Side-chain swaps in a minibinder against a SixA phosphatase family protein

This site on a SixA phosphatase family protein from Flammeovirgaceae poses a mixed chemical problem. Aromatic and aliphatic side chains lie among glutamates, glutamines and threonines, spread over loops and helices, so a binder has to cover greasy surface while leaving the polar groups with partners or access to water.

The target sequence is: MKQVYLIRHAKAEKVFSGFSDFERTLSQKGIFDATRLGGALKQKKVHFDKLYFSPALRTTQTAELLQEQMSLSTGIMEEVPMIYNSSAASLYRFLCQLNDQENVVGIVGHNPALTHFLEFITCEEGIHFPTSGCVQVQFDVSGWEEIMQGLGEIKSMEGMG

The 63-residue starting binder is: MTFEESLSPEELAQLKALNERSLDDPEAREEFRKVMLKASKKFARELLREARERGEGRRRRRV

Predicted structure:
Amino acid sequence: MKQVYLIRHAKAEKVFSGFSDFERTLSQKGIFDATRLGGALKQKKVHFDKLYFSPALRTTQTAELLQEQMSLSTGIMEEVPMIYNSSAASLYRFLCQLNDQENVVGIVGHNPALTHFLEFITCEEGIHFPTSGCVQVQFDVSGWEEIMQGLGEIKSMEGMG
Amino acid sequence: MTFEESLSPEELAQLKALNERSLDDPEAREEFRKVMLKASKKFARELLREARERGEGRRRRRV
């Protein structure tokens, strides 16, 4: 049994004077929303074997707030540069290559890649990923390399509106 | 209040200086990232603490 929690970063500030998109930080609303998401996941007793996140500041901040609220070890945090410019295909390949000892993972990333990946792996359509949105996808497989289009089952949603 | 508005003049000047050097210097870029993450974590921690205190204050006043 393999599970992935697909998480879109929380609401970010617009680019402020002289800085790039990569350095956008979370807004106040984003901080509260990420904290609320972490609380909801903790209440459900969710535990990640790994929490993967894009290196953008907004995704890093979101991952750090989740780790803190869920009381998870910092040792499960792993920054993954490819997530910043990912696609459904690159996310699929990334998941297929995970260590099979990792049964439950989180991915903090960006749209449209998260939405496109969710649609690909579940064959569900019309699911919008808002900021701080979280979708739990389960695969009835013993290894990550066994996941394929349409095999994902949505088990829960948080912050999806 | 935004994160940018929460920075002291000194903090903002430090971040701007590091950002300018980051264009040509990978070590300055890494330092910029560390300072930004540290400052943003401090901002988030204070924001959440203040919100908790306001919630506790409202409950006491309503009693």

The binder's N-terminal loop lies against target E13, F16, T25 and Q28, and its first helix reaches target G18 and F19. Its second helix runs from target F19 and L57 toward target I31 and F32. All structures and binding effects described here come from computational prediction rather than measurement. Swaps always refer to the binder, and each candidate is made from, and compared with, the best design so far.

M1L, at the tip of the N-terminal loop, is predicted to bind more weakly. Leucine keeps the backbone hydrogen bond that methionine makes to target Q28. Farther away, binder R33 loses its packing against target L57, but nothing at the swapped position explains the decline.

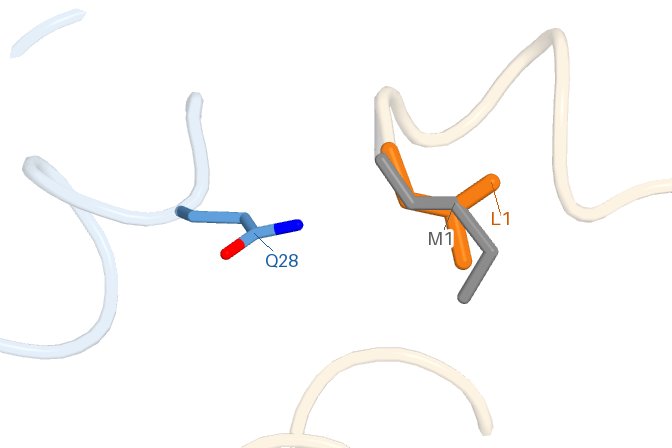
M1L beside target Q28, with the old side chain in gray, the new one in orange and the target in blue. Throughout, dashed lines are the polar contacts of just the one model drawn; the text follows the consensus of the predictions, so the two can differ.

L12I+L47A comes out about level in the prediction and is not kept. Position 12, in the first helix, has no consistent target contact with either side chain. In the second helix, L47 rests against target Q28, I31 and F32, and alanine gives up only I31. Binder L7 gains contact with target F16, while binder M1 loses its hydrogen bond. A small nonpolar residue seems tolerable at position 47, at least in this pairing.

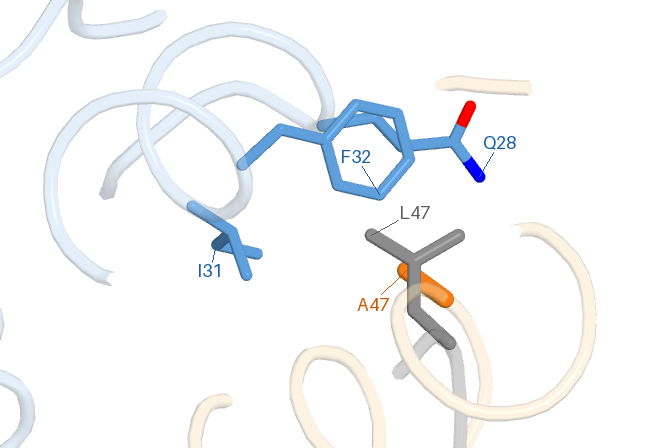
L47A with target Q28, I31 and F32.

L47R ranks far lower. The prediction cannot place this binder reliably, so there are no new contacts to read. A likely reason is that arginine brings a long, charged side chain to target I31 and F32, whose nonpolar surfaces cannot replace the water it would shed.

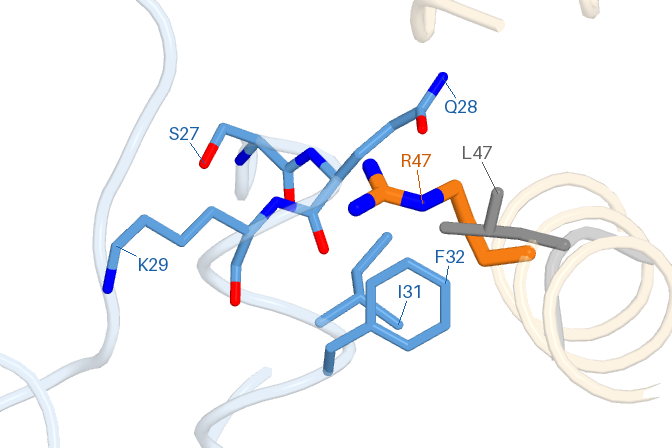
L47R laid onto the earlier design's pose, with target S27, Q28, K29, I31 and F32.

N19H, in the first helix, is predicted to bind much more tightly and becomes the best design so far. Asparagine lies against target F19 and hydrogen bonds to the backbone of target G18. Histidine keeps the F19 contact but bonds to target E23 instead, and binder L7 settles against target F16. The imidazole ring plausibly suits this spot because it offers both a flat face for an aromatic neighbor and a donor for a carboxylate.

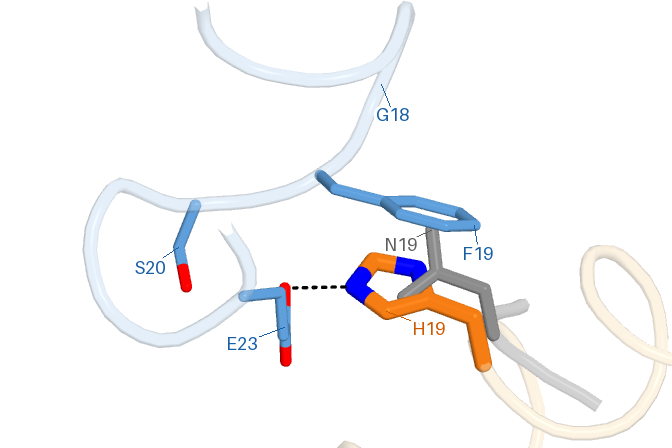
N19H with target G18, F19, S20 and E23.

With R33Y+L48T, both in the second helix, the modelled interface deteriorates sharply. R33 forms a salt bridge with target E79 and hydrogen bonds to target T60 and the backbone of target P55. Tyrosine trades this network for packing against target F22 and L57. The smaller, polar threonine loses leucine's hold on target I31, F32 and T35. Either loss could be costly, and their shares cannot be separated.

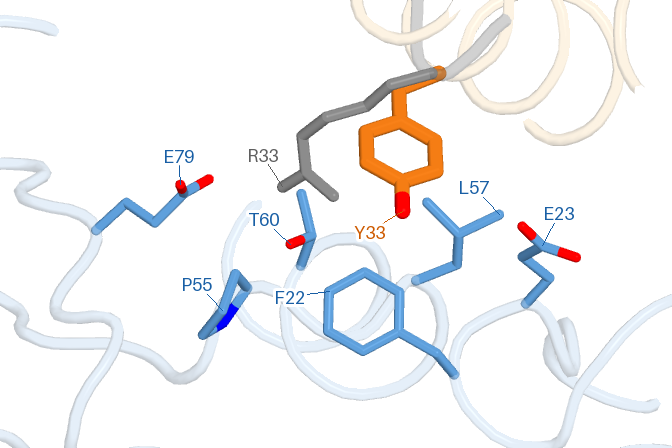
R33Y with target F22, E23, P55, L57, T60 and E79.

E4I+L37K comes out far behind in the prediction. In the loop, isoleucine keeps the contact with target F16 and adds target F19. In the second helix, lysine still meets target L57 but lacks leucine's contact with target T60. Binder H19 also switches from target E23 to the G18 backbone. A charge beside the nonpolar L57 may be unfavorable, though the loop swap could contribute too.

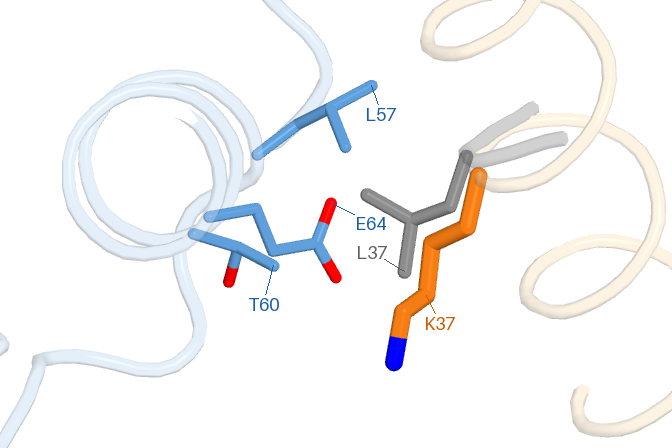
L37K with target L57, T60 and E64.

K16S+F32I ranks lower. K16, in the first helix, only grazes target F19, and serine makes no lasting contact. Binder F32, in the second helix, spans target F19 and E23, whereas isoleucine reaches only F19. Binder H19 loses its bond to E23, and binder M36 leaves F19. The aromatic ring may help organize this cluster, although the serine is not ruled out as a cause.

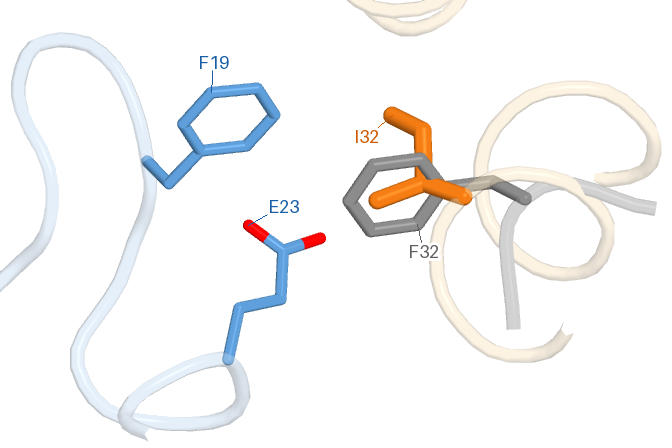
Binder F32I with target F19 and E23.

H19K leaves predicted binding essentially unchanged, so histidine stays. Lysine lies along target F19 and E23 and forms a salt bridge with E23 in place of the hydrogen bond. Since these dissimilar side chains perform alike, what probably matters is their shared ability to cover F19 while reaching the carboxylate, which the original asparagine does not engage.

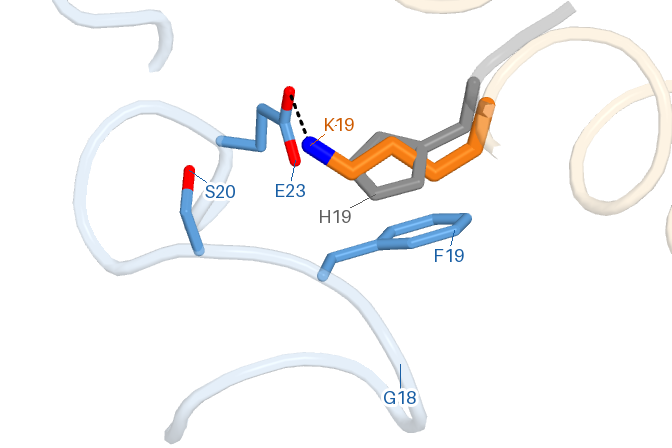
H19K with target G18, F19, S20 and E23.

S40I+L47K, both in the second helix, is predicted to bind far more weakly. Beforehand, S40 just brushes target Q61 and L47 covers target Q28, I31 and F32; afterward, no dependable binding arrangement emerges. The resemblance to L47R suggests that the charge at position 47 is at fault, leaving the effect of isoleucine at position 40 unknown.

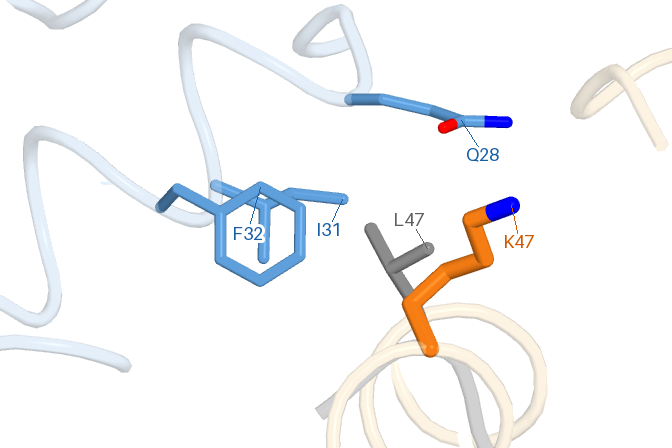
L47K superimposed on the earlier design's pose, with target Q28, I31 and F32.

T2V+M36E ranks much lower, and its position on the target is uncertain. In the best design so far, loop residue T2 touches target E13, while M36 in the second helix lies against target F19 and L57. Glutamate would put a negative charge on that nonpolar surface, near target E23. This is a plausible cause, but the valine is not examined separately.

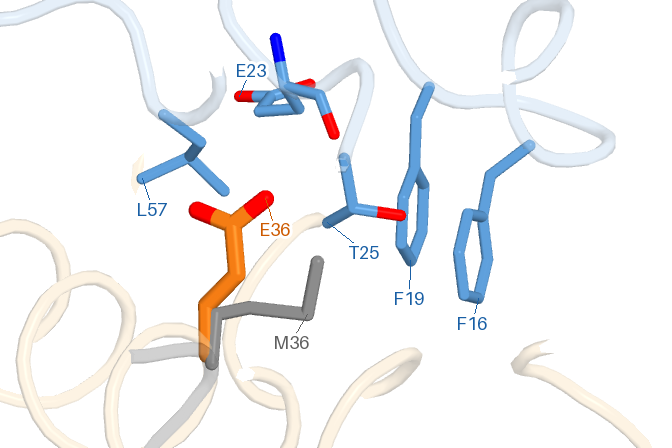
M36E laid onto the earlier design's pose, with target F16, F19, E23, T25 and L57.

F32Y+K41D falls far behind in the prediction, again without a trustworthy model of the complex. Tyrosine adds a hydroxyl to the ring that sits against target F19 and E23. Farther along the second helix, aspartate reverses the charge of a lysine that pairs with target E68. Either a poorly accommodated hydroxyl or repulsion between acids could be responsible.

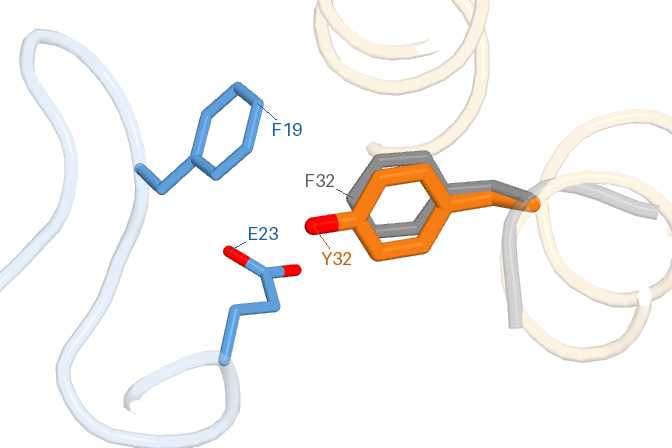
Binder F32Y superimposed on the earlier design's pose, with target F19 and E23.

With L7H+F32L, the modelled interface deteriorates. In the loop, histidine gives up leucine's packing against target F16. Leucine at position 32 retains both target F19 and E23, though binder R33 slips off target L57. Uncovering part of F16 is the more visible loss, but leucine may also fill its space less well than phenylalanine.

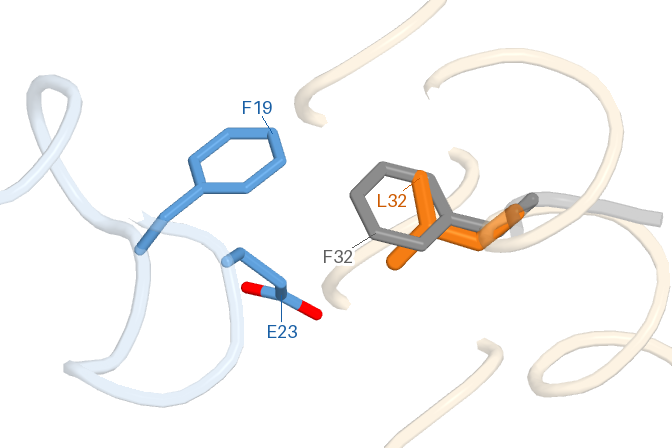
Binder F32L with target F19 and E23.

A44V+L47K, on adjacent turns of the second helix, is predicted to bind much more weakly. Valine keeps alanine's contact with target I31 and adds target L65. Lysine touches only target Q28, abandoning target I31 and F32, and the hydrogen bonds from binder M1 and H19 disappear. This fits the inference that a positive charge is unwelcome at position 47, although crowding by valine cannot be excluded.

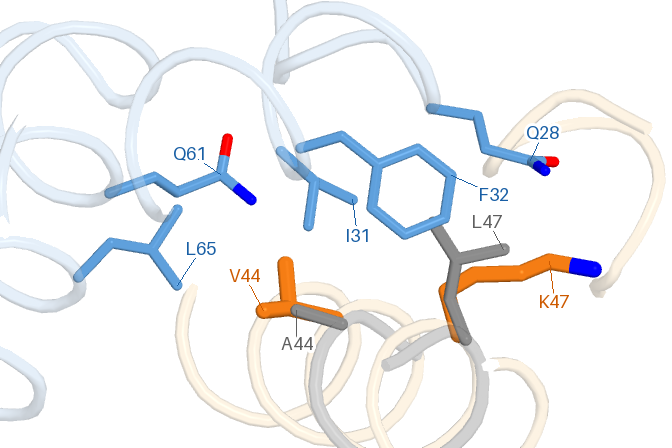
A44V+L47K with target Q28, I31, F32, Q61 and L65.

K34F+S40F comes out ahead in the prediction and is carried forward with N19H. Both swaps are in the second helix, where position 34 has no consistent target contact before or after. At position 40, serine scarcely reaches target Q61, while phenylalanine nestles against target T25, L26, I31 and Q61. The gain comes despite losing the salt bridge from binder K41 to target E68. Filling unused space with a large ring is the likeliest explanation, but neither swap is tested alone.

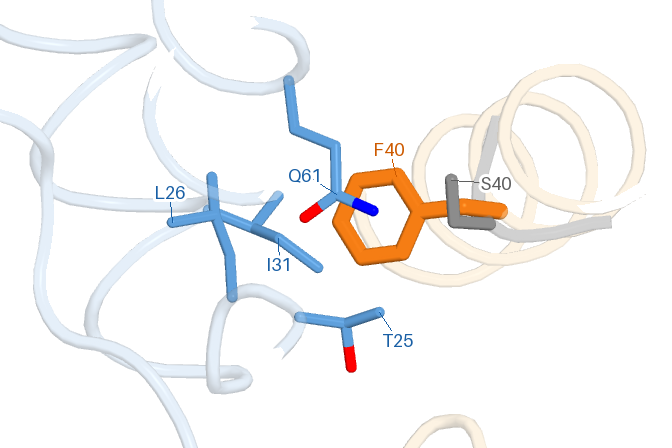
S40F with target T25, L26, I31 and Q61.

E4R ranks lower than this new best design so far. Arginine lies against target F16 just as glutamate does, but the neighboring binder F3 loses its own contact with that ring. The swap may unsettle the N-terminal loop; the contacts show no charge pairing that would explain a preference for glutamate.

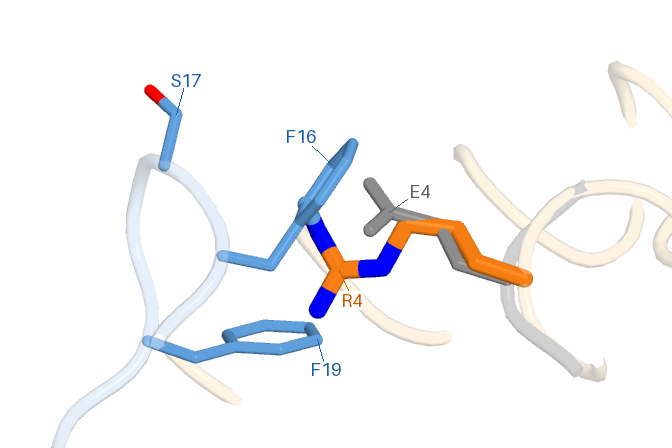
E4R with target F16, S17 and F19.

E4R+F43Y is also predicted to bind more weakly. In the second helix, tyrosine preserves phenylalanine's packing against target I31 and adds a hydrogen bond to target Q28. Arginine again touches target F16, while binder T2 leaves target E13 and binder M36 leaves target F19. The added bond does not rescue E4R, and the value of F43Y by itself remains open.

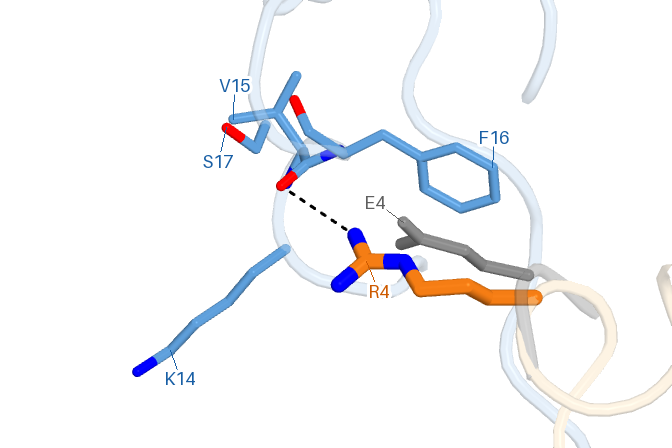
E4R with target K14, V15, F16 and S17.

The best design overall carries N19H+K34F+S40F. It ranks far higher than the starting binder, and its interface is predicted with confidence.

Its sequence is: MTFEESLSPEELAQLKALHERSLDDPEAREEFRFVMLKAFKKFARELLREARERGEGRRRRRV

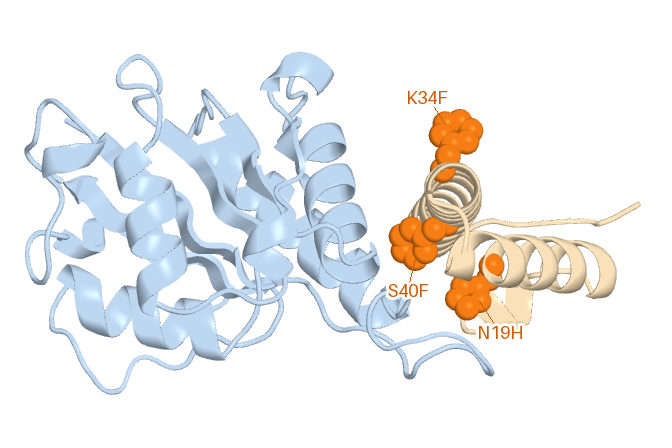
The final complex, with the target in pale blue, the binder in pale orange and the side chains of N19H+K34F+S40F as orange spheres.

The predictions favor a binder that covers this target's nonpolar patches and meets the acids at their edges. The clearest gain is at binder position 19, where histidine or lysine can lie on target F19 while engaging target E23. Around it, the favored design keeps an aromatic binder F32 and nonpolar M36 and L37 over target F19 and L57, with binder R33 bonding to target P55, T60 and E79. A large ring at binder position 40 appears useful, with the caveat that it arrives together with K34F. Binder F43, A44, L47, L48 and A51 supply a nonpolar face for target I31 and F32, while binder F3, E4 and L7 gather around target F16.

The predictions argue most strongly against a positive charge at binder position 47, and also disfavor M1L and E4R. Paired swaps suggest, less certainly, avoiding charges at positions 36 and 37, an acid at 41, polar residues at 7 and 48, and replacement of binder F32 or R33. An extra contact is not enough by itself, as several candidates gain one and still fall behind in the prediction.